Designing a minibinder for ribosomal protein uS15

The target is bacterial small ribosomal subunit protein uS15: MLKRTTKKRVITKHRMHEKDTGSPQVQIAILTKEILELTKHLKDHKKDQSARRGLLGKVAQRRRLLTYLKMHDPNEYQNVVEANKLKK

The starting design is an 88-residue minibinder: SPNEEAMERIAGVVQAIALGQLDAFKEAVEDAKKAIDDMGGELGKELHKRVEAFRAKVLEAFEKGTFLTSSVFEEAFDEAFSITDEIQ

Backbone model:
Amino acid sequence: MLKRTTKKRVITKHRMHEKDTGSPQVQIAILTKEILELTKHLKDHKKDQSARRGLLGKVAQRRRLLTYLKMHDPNEYQNVVEANKLKK
Amino acid sequence: SPNEEAMERIAGVVQAIALGQLDAFKEAVEDAKKAIDDMGGELGKELHKRVEAFRAKVLEAFEKGTFLTSSVFEEAFDEAFSITDEIQ
């Protein structure tokens, strides 16, 4: 679950509202941030089963969205990978 | 303790996988293997082999350029969490 501060950022940034509309690039950006937050949490709470399940679900969802982009819009796939600093 | 260090290093592997960064993954896995070896015993030997097995799968996905779109990373998360549970 996103924290209050993260929710405020979503409201302030117009493109973050698009997660409700299903935009792949917006969803991938949100998932990448949430994945990072969960991995930081898990370093301090290594056996938190709820956080583990959350991480696995979000990584799988991000994978499906990235797979869709790679297949249907490879240029946008590359833009999204770069924007989220994946692969390095 | 060796067990606590091993769990800490495995948490670092989880983070490196989640970020999709090859160099960070390689470093984290070597650190985890050293910490697991320092645990010693039959458990240390077993867990070392399991880490090597998922390292090989993850590296293959990185080298093929499929790591972000492959289920290998979810499998590696599951294995890393299982290894953490075996330690305690």

The site is mostly helical. Target Leu42, Leu55, Leu56 and Val59 offer a hydrophobic surface, accompanied by positively charged residues such as Lys46, Arg52 and Arg63. The binder rests its first and fourth helices against the site, while its loops reach target Lys70 and the target's tail around Lys87. Nothing here comes from measurement: every structure and every effect on binding is a prediction. Each trial mutates the best design so far and is compared with it.

Is M7Q+A18R+Q21Y+S71A likely to make the binder stickier toward the target? No, likely far less sticky. Beforehand, binder Met7 rests on target Lys46 and the backbone of binder Ala18 hydrogen-bonds to target Arg62, while binder Gln21 and Ser71 only graze the surface. The variant cannot be placed reliably on the target. An arginine near target Arg62 may be bulky and repulsive, but no mutation is isolated.

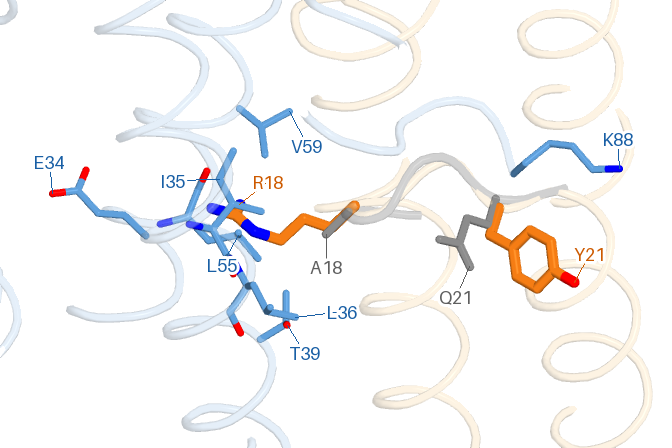
A18R and Q21Y are overlaid on the earlier pose near target Ile35, Thr39 and Lys88, with old side chains gray, new ones orange and target residues blue. In every panel, a dashed line is a polar contact in that particular model; the description keeps to bonds found in a majority of the models.

Is G20A expected to enhance affinity or reduce it? It is expected to reduce it sharply. Binder Gly20 sits in a loop and shares a backbone hydrogen bond with target Lys87; with alanine, no convincing complex emerges. Glycine allows backbone shapes that other residues resist, and in this version of the binder the loop may need that freedom.

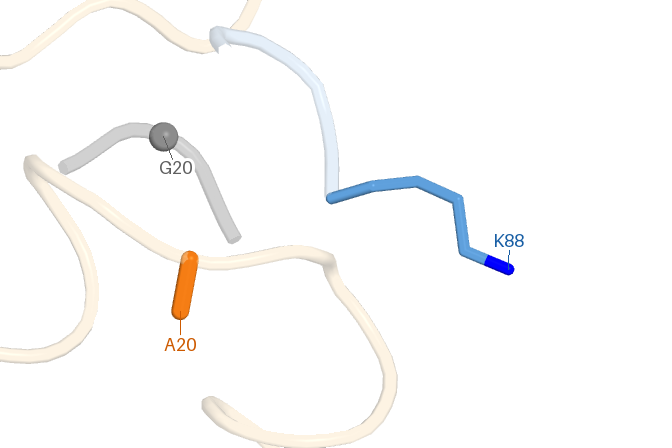
G20A is overlaid on the earlier pose beside target Lys88.

True or false: F54I strengthens binding? True, predicted binding improves, and the mutation is kept. Binder position 54, in the third helix, has no lasting target contact with either side chain. Elsewhere, binder Phe81 gains packing against target Leu55, and binder Ala18 loses its bond to target Arg62. The smaller side chain may adjust how the binder's helices settle together, though the contacts do not establish why it helps.

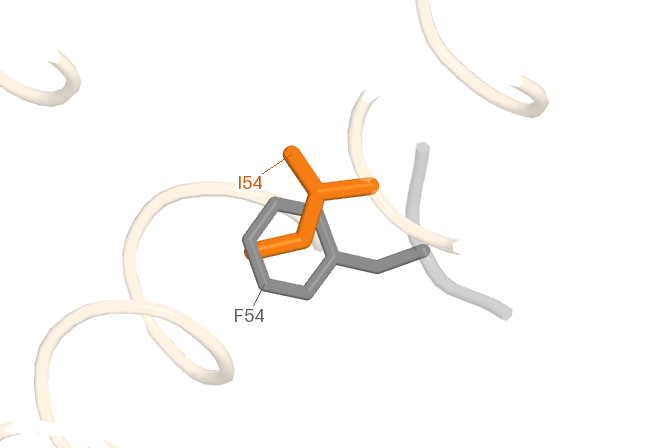
F54I is shown with no target residue close enough to draw.

With Ile54 in place, is G20A likely to make the binder stickier? No, again it is likely far less sticky. Binder Gly20 here bonds to the backbones of target Lys87 and Lys88, whereas the alanine variant has no dependable pose. F54I is evidently not enough to accommodate the added methyl group.

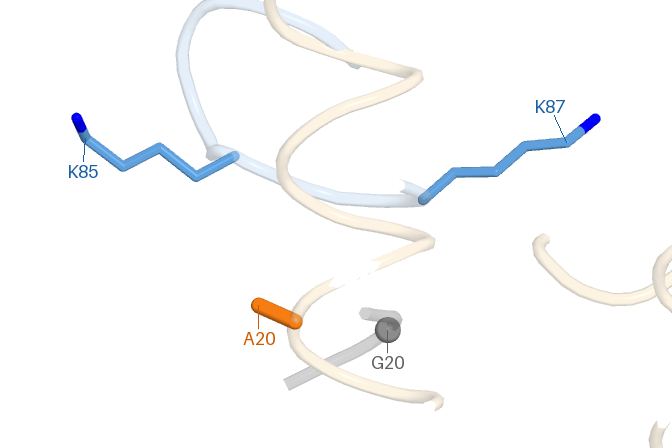
G20A is overlaid on the earlier pose near target Lys85 and Lys87.

Should we expect F77L to raise or lower affinity? It is expected to raise it greatly, and it joins F54I in the best design so far. In the binder's fourth helix, leucine lies against target Leu55, Leu56 and Val59, just as phenylalanine does. Binder Gln15 gains a hydrogen bond to target Thr39 and packing on target Lys43, and binder Ala18 meets target Leu55, although binder Glu74 and Phe81 shed some packing. Replacing the rigid ring with a smaller hydrophobic group plausibly lets the first helix seat better.

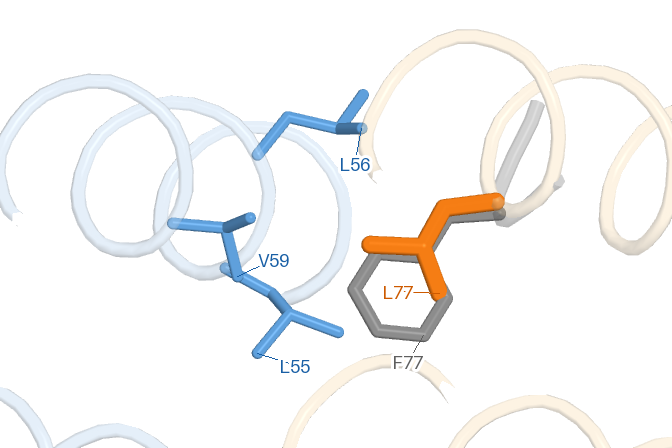
F77L is shown with target Leu55, Leu56 and Val59.

True or false: E8S tightens binding? False; predicted binding is essentially unchanged, and the mutation is not kept. In the best design so far, binder Glu8 on the first helix only brushes target Lys46, and serine does likewise. So loose a contact probably offers little to lose.

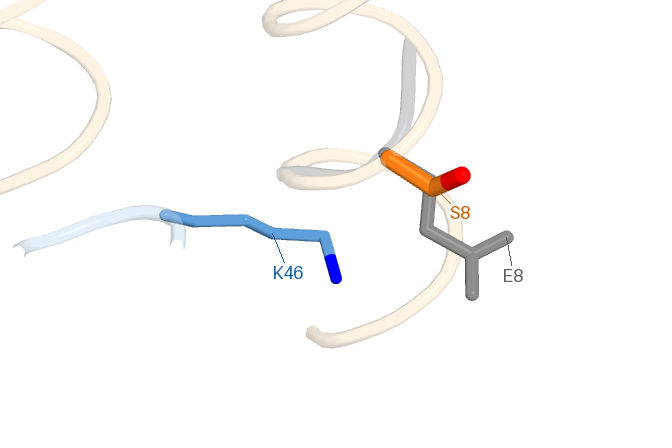
E8S is shown beside target Lys46.

Is D78R likely to make the binder stickier? No, binding is likely about the same, so Asp78 stays. Both side chains lean from the binder's fourth helix onto target Leu56, an uncharged partner, which may explain why reversing the charge matters little. Binder Thr69 loses its backbone hydrogen bond to target Thr67 without evident cost.

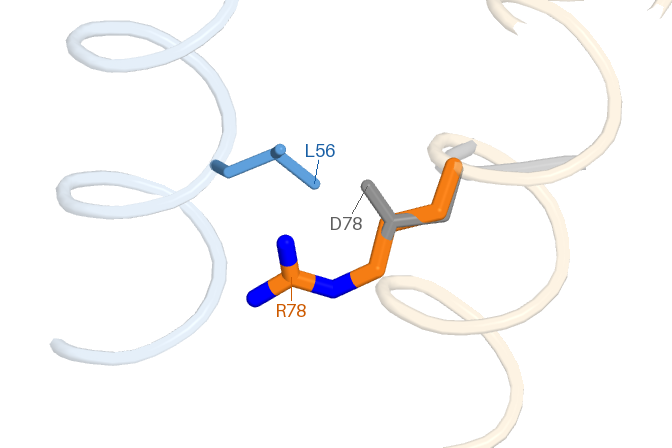
D78R is shown beside target Leu56.

Is V14L+S71N+E74P+D78E expected to enhance or reduce affinity? A large reduction is expected. Binder Glu74 packs against target Val59, Ala60 and Arg63 and forms a salt bridge with that arginine; proline merely skims target Leu56. Binder Asn71 gains a hydrogen bond to target Arg63, binder position 14 remains peripheral, and binder Glu78 still meets target Leu56. Proline is the natural suspect, since it removes the charge and tends to disturb helices, but it is not tested alone.

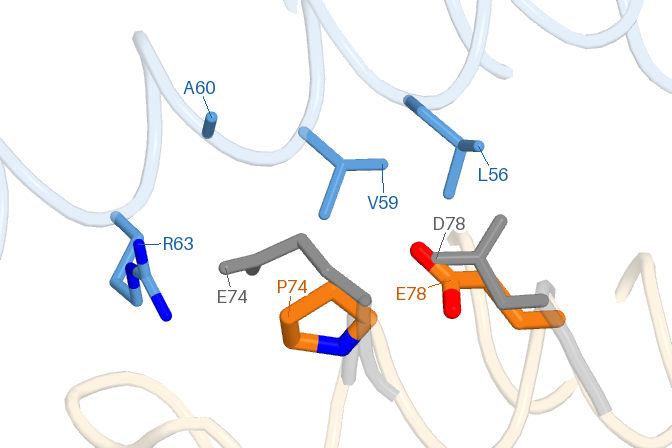
E74P and D78E are shown with target Leu56, Val59, Ala60 and Arg63.

True or false: D85K strengthens binding? False; modelled binding gets much weaker. Asp85, late in the binder's fourth helix, forms a salt bridge with target Arg52, while lysine finds no stable partner. Binder Leu77, Phe81 and Thr84 each lose some packing, despite gains elsewhere. The likely cause is an attractive charge pair turning repulsive.

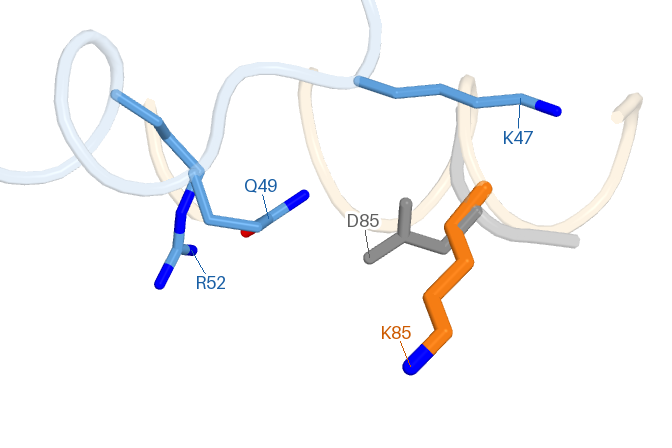
D85K is shown with target Lys47, Gln49 and Arg52.

Would Q21N+H48R+T84A+I87L make the binder stickier? No, likely much less sticky. Binder Thr84 rests against target Lys47, and the backbone of binder Ile87 hydrogen-bonds to it; their replacements keep neither interaction. Binder position 21 stays marginal, and position 48 has no steady contact either way. A loosened hold on target Lys47 is a reasonable explanation, although the mutations cannot be separated here.

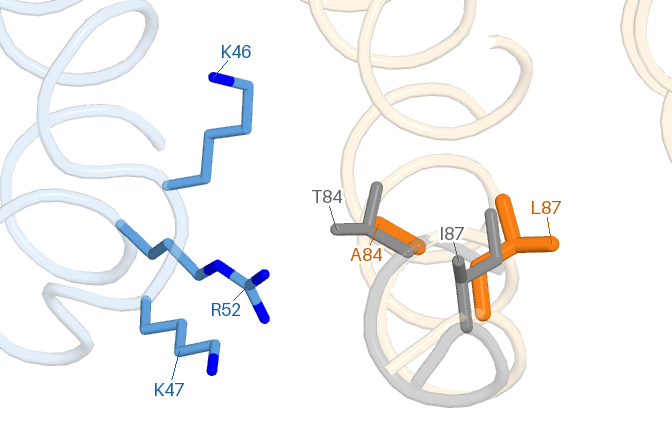
T84A and I87L are shown with target Lys46, Lys47 and Arg52.

Is A18M+G20Y+F73E+L77F expected to raise or lower affinity? It is expected to lower it. Binder Tyr20 hydrogen-bonds to target Arg62 and packs against target Leu86, and binder Glu73 adds a salt bridge to that arginine. However, the backbone bond to target Lys87 disappears, binder position 18 trades target Leu55 for Ile35 and Thr39, and binder Gln15 lets go of Thr39. The set also undoes the favorable F77L. The new contacts apparently do not repay what is given up.

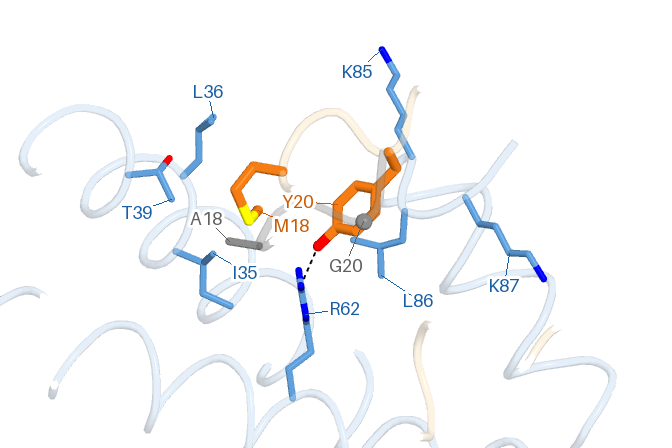
G20Y and A18M are shown with target Ile35, Thr39, Arg62, Leu86 and Lys87.

True or false: L22E improves binding? False; computed binding hardly moves, so Leu22 remains. From the binder's second helix, either residue only grazes target Lys87 and Lys88. A negative charge near lysines looks attractive, but no salt bridge forms.

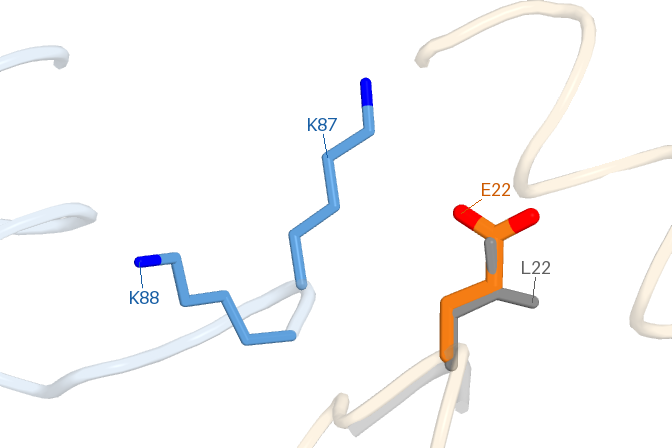
L22E is shown with target Lys87 and Lys88.

Is L19F+D23Q+T69H+F81R likely to give a stickier binder? No, likely a far less sticky one, with no trustworthy pose. Beforehand, binder Leu19 meets target Leu36, binder Asp23 bonds to the backbone of target Lys88, and binder Thr69 lies against target Leu66, Thr67 and Tyr77. Binder Phe81 covers target Leu42, Arg52 and Leu56. Arginine seems ill suited to that greasy, positive patch, but any of these mutations could contribute.

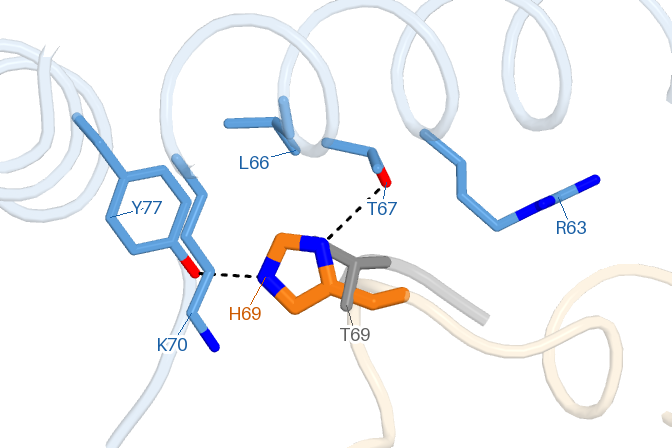
T69H is shown with target Leu66, Thr67, Lys70 and Tyr77.

Should I87Q be expected to enhance or reduce affinity? The expectation is a steep reduction. Ile87, in the binder's tail, makes a backbone hydrogen bond to target Lys47 that glutamine does not maintain. Binder Met7, Ala11 and Gly65 lose contacts too. Since the lost tail bond uses the backbone, isoleucine may act indirectly, with its branched shape holding the tail in position. That would also fit the bond's loss in the earlier Leu87 variant.

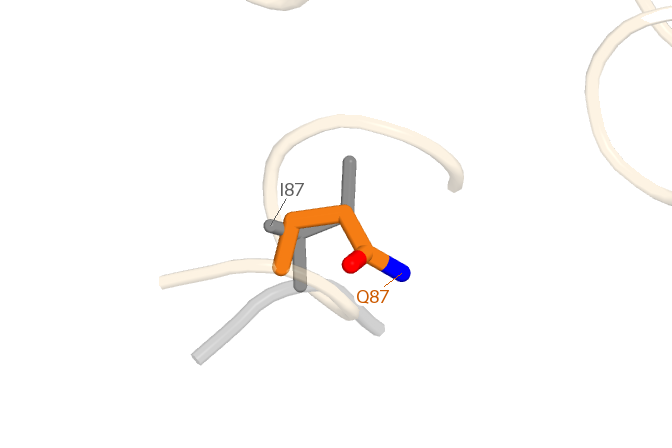
I87Q is shown with no target residue near enough to draw.

True or false: G12D+G20A+F73A+D78R strengthens binding? True, predicted binding improves, and all four mutations are carried forward. Binder Asp12 forms a salt bridge from the first helix to target Lys43, which glycine scarcely reaches. Binder Ala20 packs against target Leu86 and bonds to the backbones of target Lys87 and Lys88. Binder Ala73 largely withdraws from target Val59, while binder Arg78 keeps the contact with target Leu56.

G20A alone is twice predicted to be very damaging, so its effect appears to depend on its companions. Perhaps removing the ring at binder position 73 gives the loop room, or the new salt bridge steadies the complex. No single mutation can take the credit.

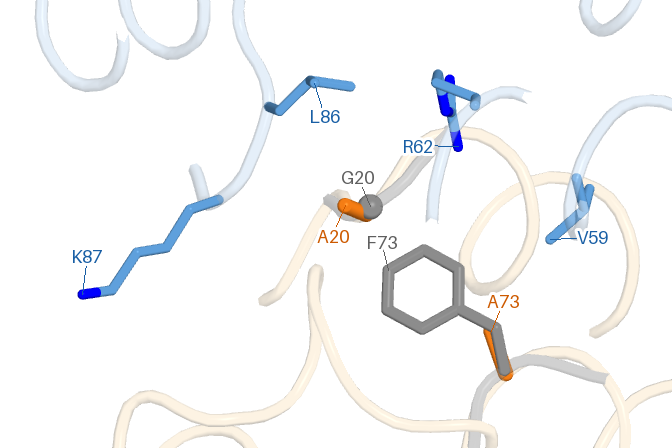
G20A and F73A are shown with target Val59, Arg62, Leu86 and Lys87.

Is G65W likely to make the binder stickier? No, likely far less sticky. Binder Gly65 lies in a loop, its backbone hydrogen-bonded to target Lys70, and the tryptophan variant yields no reliable arrangement. The large ring may not fit, or the turn may need glycine's flexibility.

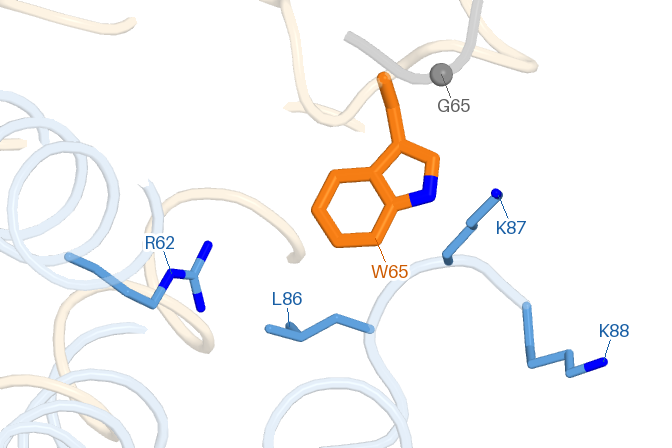
G65W is overlaid on the earlier pose near target Arg62, Leu86, Lys87 and Lys88.

Is L22K+T69G+S71G+T84A expected to enhance or reduce affinity? It is expected to do neither, and the set is not kept. Binder Gly69 gives up threonine's packing on target Thr67 and Tyr77 and its backbone bond to Thr67, and binder Ala84 only skims target Lys47. Binder positions 22 and 71 remain peripheral. Some backbone bonds to target Lys70 and Lys88 also vanish, while binder Met7 gains target Lys47. The contacts do not explain why these losses cost so little.

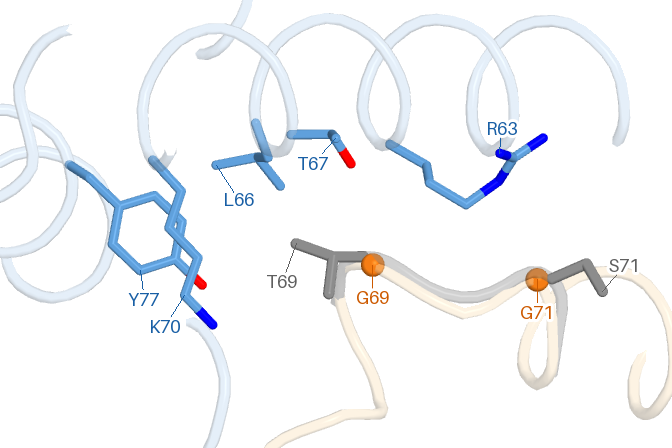
T69G and S71G are shown with target Arg63, Thr67 and Tyr77.

The best design overall carries G12D+G20A+F54I+F73A+F77L+D78R and is predicted to bind far better than the start, with a confidently modelled interface.

Its sequence is: SPNEEAMERIADVVQAIALAQLDAFKEAVEDAKKAIDDMGGELGKELHKRVEAIRAKVLEAFEKGTFLTSSVAEEALREAFSITDEIQ

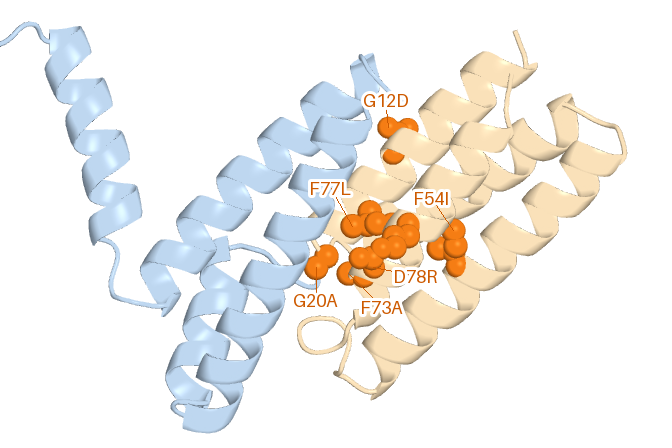
The final complex is shown with the target pale blue, the binder pale orange and the side chains that differ from the start as orange spheres.

The predictions favor a well-fitted hydrophobic center: leucine over phenylalanine at binder position 77, against target Leu55, Leu56 and Val59, with binder Phe81 alongside. Away from the interface, they prefer isoleucine to phenylalanine at binder position 54. Around the center, they favor acidic residues that actually reach a positive partner, most clearly binder Asp85 with target Arg52. Binder Glu74 with target Arg63 and binder Asp12 with target Lys43 fit that pattern, though their evidence comes from combined mutations. Binder Gln15 adds hydrogen bonds to target Thr39 and Lys43.

In the binder's loops, the predictions favor Gly65, Ile87 and a small residue at position 20 whose backbone pairs with the target's tail, with alanine favored there only alongside its companion mutations. They argue against lysine at binder position 85, tryptophan at 65 and glutamine at 87, and, less certainly, against proline at 74 and arginine at 18 or 81.